Mutating a minibinder against nitrite reductase

The target is nitrite reductase (NAD(P)H) from Eubacteriales.

Target sequence, possibly a single domain: MDGVIIMGEAIFRQKNKQIAVNVIAACGVMTPRQFAGLGKIAEDLESSGLKLTSRQTVIVLLEEDKLPAFKEELQILGLNISPFGNSIRAVKACSGNAELCRRAITDALNIGIEIQSKYLGQPVPDDFKIAVAGCPRGCTDPYCADFGIIGCSRNLYNIAIGGRGSSGNPLHGRTIAKKCDQRTVFQVLDFVLDKYRKFAEPEERLCKTISRLGIEAFTPNFQLPEKNDVDEEFVAFLTSGE

Starting binder: HHHFDIELDDDMSPEEMVEAMYDAFKEEAEKHGDFDDEDEDIFFFMAQNFIKKMGNPNAEEMEEFFQDFMHDFFHHRQ

Modelled complex:
Amino acid sequence: MDGVIIMGEAIFRQKNKQIAVNVIAACGVMTPRQFAGLGKIAEDLESSGLKLTSRQTVIVLLEEDKLPAFKEELQILGLNISPFGNSIRAVKACSGNAELCRRAITDALNIGIEIQSKYLGQPVPDDFKIAVAGCPRGCTDPYCADFGIIGCSRNLYNIAIGGRGSSGNPLHGRTIAKKCDQRTVFQVLDFVLDKYRKFAEPEERLCKTISRLGIEAFTPNFQLPEKNDVDEEFVAFLTSGE
Amino acid sequence: HHHFDIELDDDMSPEEMVEAMYDAFKEEAEKHGDFDDEDEDIFFFMAQNFIKKMGNPNAEEMEEFFQDFMHDFFHHRQ
Repeated sequence: MDGVIIMGEAIFRQKNKQIAVNVIAACGVMTPRQFAGLGKIAEDLESSGLKLTSRQTVIVLLEEDKLPAFKEELQILGLNISPFGNSIRAVKACSGNAELCRRAITDALNIGIEIQSKYLGQPVPDDFKIAVAGCPRGCTDPYCADFGIIGCSRNLYNIAIGGRGSSGNPLHGRTIAKKCDQRTVFQVLDFVLDKYRKFAEPEERLCKTISRLGIEAFTPNFQLPEKNDVDEEFVAFLTSGE
Repeated sequence: HHHFDIELDDDMSPEEMVEAMYDAFKEEAEKHGDFDDEDEDIFFFMAQNFIKKMGNPNAEEMEEFFQDFMHDFFHHRQ
């Protein structure tokens, strides 16, 4: 068995047969073919509207009987319906990289795309939201995400976990790792997900699991590669090449 | 479980009804620790579409929309 459990799709239905379908691309990046194609399909299927969301996704309104055709056309375009419920959601990433955002200290967009490619839709005890920002200003509100990734210097990130973006009672994530390179970010994410999956009660958000068990249960103690494994002069060159 | 408390009446404007529905949605979502700006976008866009298609719905029609939305949103996550 593949071991992948398909979680619920973000399709919101009403008794009047209207549905809303939440469509995703990698961190909101679409080719012109994908963007134009989505508009054409929505028009052909007589959608009453499309809305860009704060998670960089597109809500498309449809008659319910159009859903099978819509799904088929999305697949042809290489677009997806967002997972919803107990799963890792679409990654929210700012445009931060040297080519797109002059305020960015380090890359947010490309690492966000890679994370989504690897983790999107994986099952978790409840909801799991990831946000990436290329600098401490946190344009994607990474401190309000379950797993927030914040550029802190060239090619390095700080990681905060357990945030909640509730407008009435928000909770900022707590930093558990600093100055992580991209490989370490992925290792920390795997560690946090492993602990969350292992220790959370059913339908328990990460912030509540942390509150119950303490942040230390979710703080990795990774051993960095030994100096013999990494040329110190080469590493110094990389970090000085700002 | 399948009925969410809300007070709507025909003295309210459509905007006032939507605000009341939003407040109830947000309050319920916060009990589950599952409220996001994306959820807000979904709610408002569907509500606006419902109002447009109904052509000035009354309180009973608005409550029916609300109960459908809340039922679908929260019960599909369980």

All structures and binding outcomes here are computed predictions rather than measurements.

Q: I'm curious: do E30->N, D41->N, D72->V and F73->M hold the target more firmly than the starting binder, our first reference?

A: No, predicted binding is far weaker, and the reference stays. Binder D41 has a salt bridge to target K51, E30 hydrogen-bonds to target S166, and D72 and F73 rest against target F12. The variant cannot be placed reliably, so which loss matters is unclear.

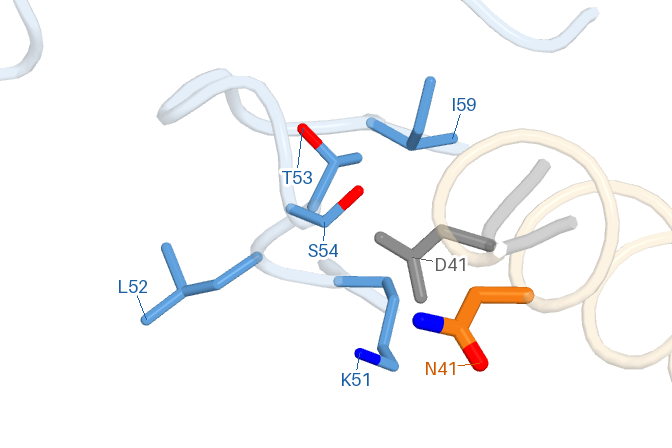
D41->N, with the old side chain gray, the new one orange, and target residues including K51, T53 and S54 blue. Each close-up shows one of several predicted models, with close polar atoms joined by dashes; the text follows the consensus of the predictions, so the two can differ.

Q: Could you help me understand how F35->L and F65->L affect recognition?

A: Predicted recognition suffers, so both are dropped. Binder position 35 still only grazes the target, and L65 still meets target Q14, but binder K53 loses its packing against target Q18. The smaller leucines may support the binder's shape less well.

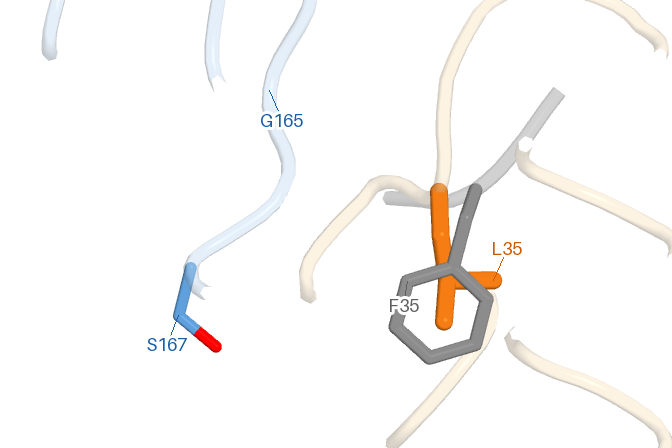
F35->L beside target G165 and S167.

Q: Do N49->M and D68->A improve complementarity at the interface?

A: No, modelled binding worsens, and neither is kept. Binder M49 retains contact with target L61 but gives up hydrogen bonds to target Q18 and S48, while A68 loses the salt bridge to target K15. Removing polar links without adding packing probably explains the decline.

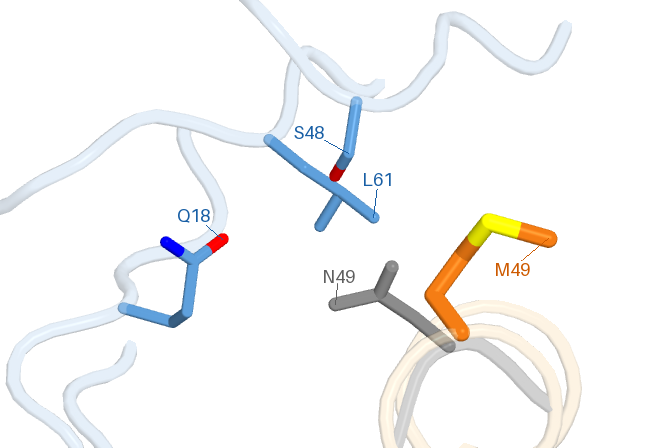
N49->M with target Q18, S48 and L61.

Q: Would F45->Y and K53->F give a firmer hold than the reference?

A: No, the expected hold is much weaker, and the reference stands. Binder F45 lies against target G49, L50, K51, I59 and L61, and K53 against target Q18. That largely nonpolar patch around F45 may accommodate a hydroxyl poorly, but no dependable placement emerges to test this.

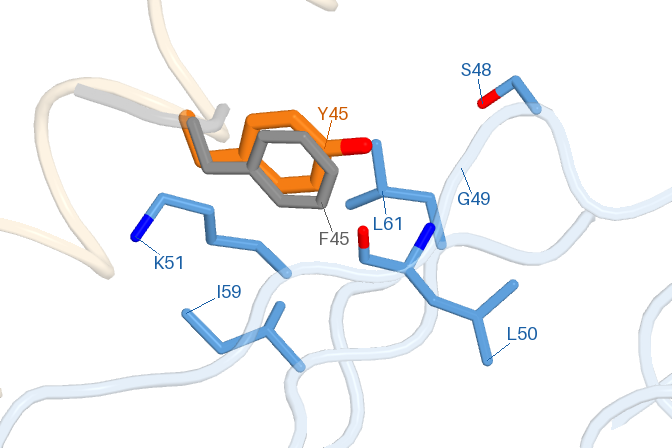
F45->Y among target G49, L50, K51, I59 and L61.

Q: What do D34->I, I42->Y, F45->M and R77->S do to recognition?

A: It suffers in the prediction, so the set is discarded. Binder I34 loses the salt bridge to target R205, S77 loses those to target D126 and D127, and M45 no longer covers target G49. Binder Y42 adds a hydrogen bond to target N22, apparently too little compensation.

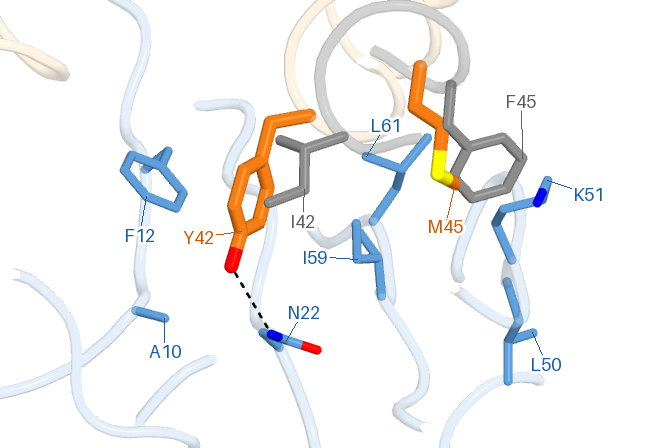
F45->M and I42->Y with target F12, N22, I59 and L61.

Q: Do M46->V, D72->M and Q78->K make the surfaces fit better?

A: No, computed binding worsens sharply, and none is retained. Binder M46 reaches target F12, Q14 and A20, D72 hydrogen-bonds to the target's R13 backbone, and Q78 hardly participates. Valine may be too short, and methionine cannot replace that bond, though the variant's placement is too uncertain to tell.

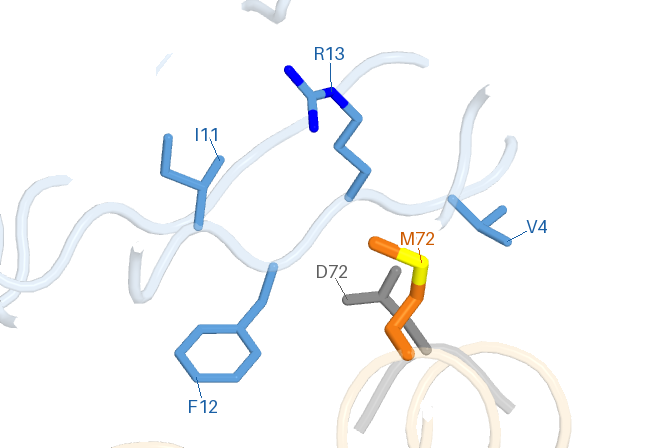
D72->M near target I11, F12 and R13.

Q: Is the target bound more firmly with E38->L, D68->H, F69->I and D72->G?

A: No, far less firmly by prediction, leaving the reference unchanged. Binder E38 forms salt bridges with target R55 and R89 and hydrogen bonds with target N22 and T57. A leucine side chain can do neither, a plausible cause, but this step mixes several mutations and yields no trustworthy complex.

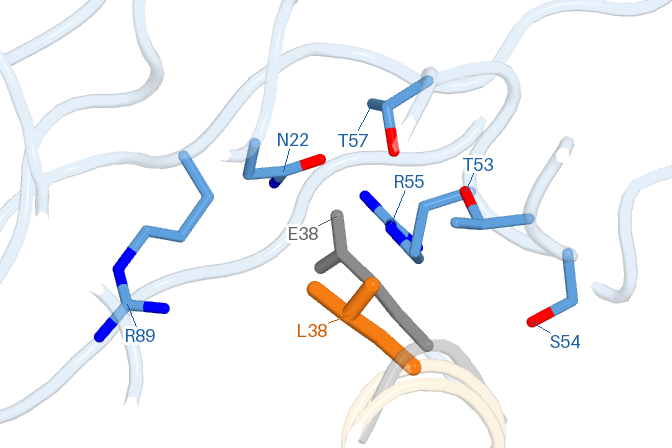
E38->L amid target N22, R55, T57 and R89.

Q: I wonder how recognition responds to E38->S, F45->S and F73->M.

A: Modelled recognition suffers, and these are set aside. Binder S38 keeps only its backbone hydrogen bond to target S54, and S45 scarcely reaches target I59 and L61. M73 preserves packing with target F12 and F84, so the short serines seem the likelier cause.

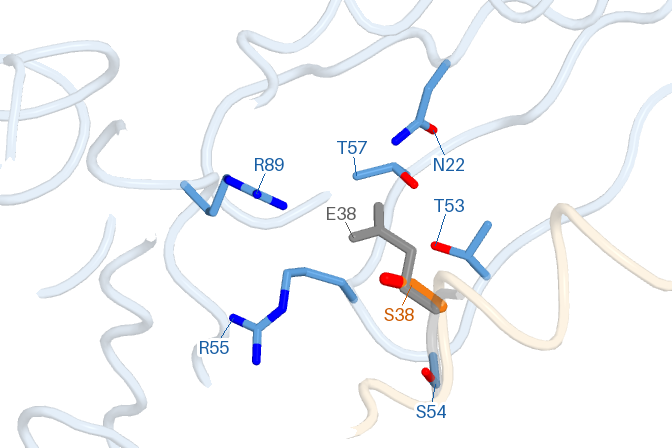
E38->S with target N22, S54, R55 and R89.

Q: Do F50->Y, D72->Q and H76->K improve complementarity?

A: Yes, predicted binding improves, and this becomes the reference. Binder Y50 settles against target Q14 and N16, which phenylalanine only brushes. Q72 keeps the hydrogen bond to the target's R13 backbone and adds packing against that residue, while K76 just reaches target F84, G85 and N86. The broader contact may explain the gain.

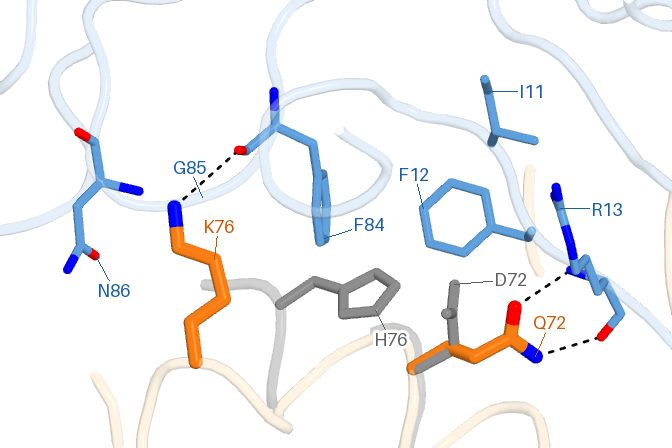
H76->K and D72->Q with target F12, R13, F84 and N86.

Q: Do K53->E and F73->Y tighten the hold on the target?

A: No, the computed hold loosens, so neither carries forward. Binder E53 loses packing with target Q18, and Y73 keeps target F84 but leaves F12. Binder Y50 also slips off target N16. The thinner packing probably contributes.

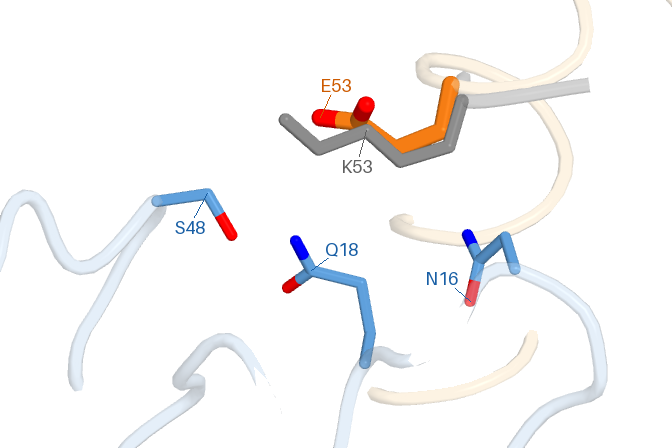
K53->E near target N16, Q18 and S48.

Q: How do E38->F and F45->N affect recognition?

A: Predicted recognition suffers greatly, and the reference remains. No reliable arrangement emerges, but the chemistry looks mismatched: a nonpolar ring replaces the acid paired with target R55, and a small amide replaces the ring covering target I59 and L61.

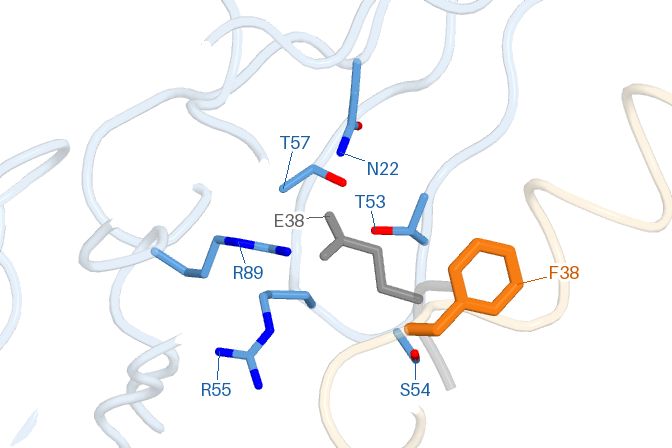
E38->F with target N22, R55, T57 and R89.

Q: Is the interface better matched with I42->L, F44->M, N49->D and F65->W?

A: Yes, modelled binding improves, and all four enter the reference. Binder L42 still touches target F12 and I59, and M44 stays off the interface. D49 hydrogen-bonds to target S48 instead of Q18, which now bonds with binder K53. W65 replaces packing against target Q14 with a hydrogen bond, something phenylalanine's ring cannot offer. These polar links may help, though no mutation is tested alone.

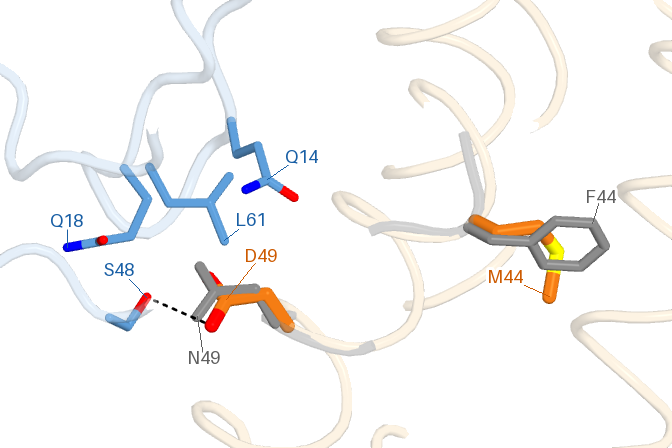
N49->D and F44->M with target Q14, Q18, S48 and L61.

Q: I'd appreciate your insight: do D41->E and D68->L leave the target bound more firmly?

A: Yes, more firmly in the prediction, making this the reference. Binder E41 loses the salt bridge to target K51 but adds a hydrogen bond to the side chain of target S54. L68 trades its salt bridge with target K15 for packing against target Q14 and K15, and binder R77 gains a bridge to target D126. Together, the new contacts apparently outweigh the old.

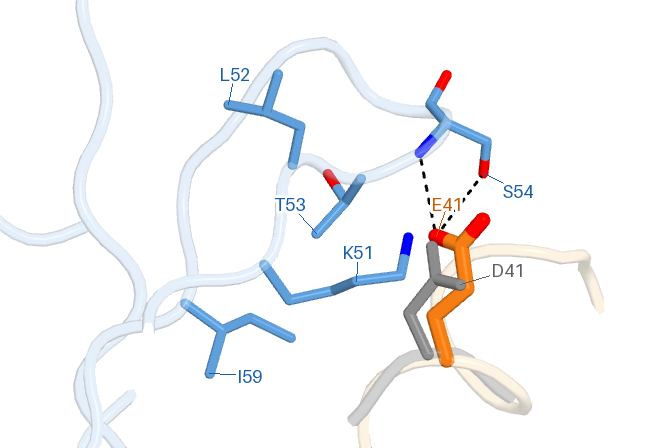
D41->E beside target K51, T53 and S54.

Q: What happens to recognition with K31->G, D37->N, E38->W and F45->L?

A: It is expected to fall steeply, so the reference is kept. Binder K31 bonds through its backbone to target K208 and D37 merely skims target S54, whereas E38 and F45 are extensively engaged. Losing that acid and ring is the likeliest explanation, although the variant's position is unresolved.

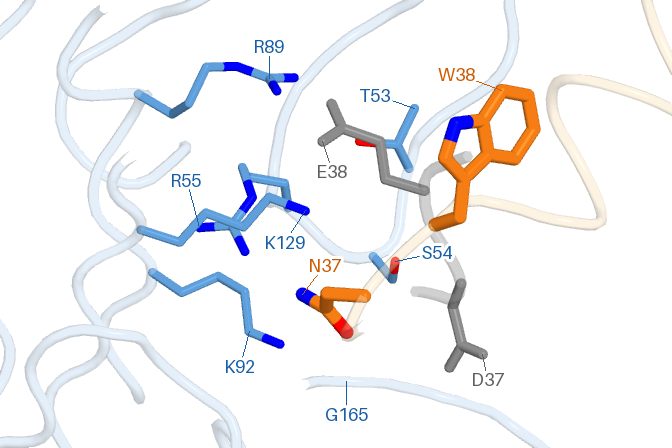
E38->W and D37->N with target S54, R55, R89 and K129.

Q: Do D34->H, D39->W and E41->W improve complementarity?

A: No, computed binding is far worse, and they are dropped. Binder H34 meets target D126 but loses salt bridges to target K129 and R205. W39 gains packing with target F84, while W41 lies against target K51 and forfeits hydrogen bonds to target S54. Binder D36 also loses its bridge to target R55. Bulk seems a poor substitute for acids on this basic surface.

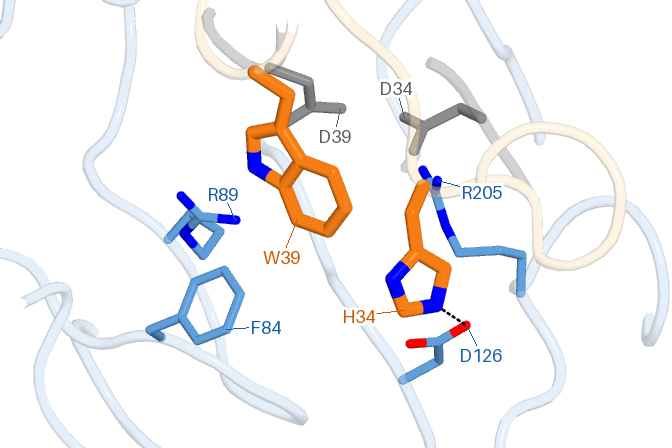
D34->H and D39->W with target F84, R89, D126 and R205.

The best design comes from step 13 and is predicted to bind far better than the start. It carries D41->E, I42->L, F44->M, N49->D, F50->Y, F65->W, D68->L, D72->Q and H76->K.

Final binder: HHHFDIELDDDMSPEEMVEAMYDAFKEEAEKHGDFDDEDEELFMFMAQDYIKKMGNPNAEEMEEWFQLFMHQFFHKRQ

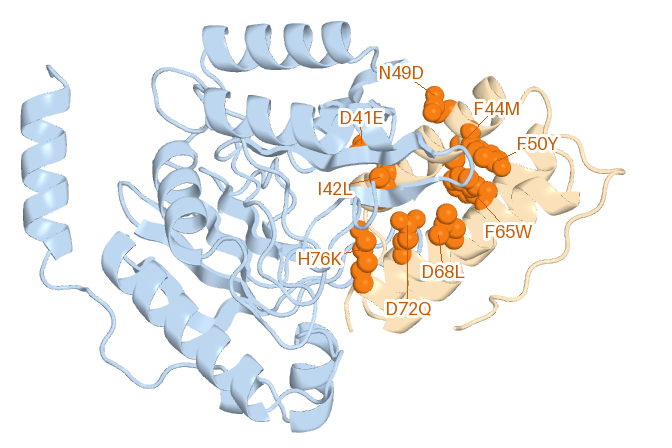
The final complex, with the target pale blue, the binder pale orange, and side chains that differ from the start as orange spheres.

Because every step combines mutations, preferences at single positions are inferences. The predictions favor acids at binder positions 34, 36 and 38, facing target R55, R89, K129 and R205, with E41 hydrogen-bonding to target S54. Beside them, they favor nonpolar binder L42, F45 and M46 over target F12, A20, I59 and L61.

Around this core, the favored binder uses Y50, W65 and L68 along target Q14 to N16, and polar D49 and K53 at target S48 and Q18. Binder Q72 bonds to the target's R13 backbone, F73 and K76 cover target F84, and positive R77 pairs with target D126 and D127.

The predictions discourage replacing binder E38 or F45, since every step that changes either fares worse. They also argue against nonpolar side chains at binder position 72, and against trading the acids that face the target's basic patch for bulky or greasy residues.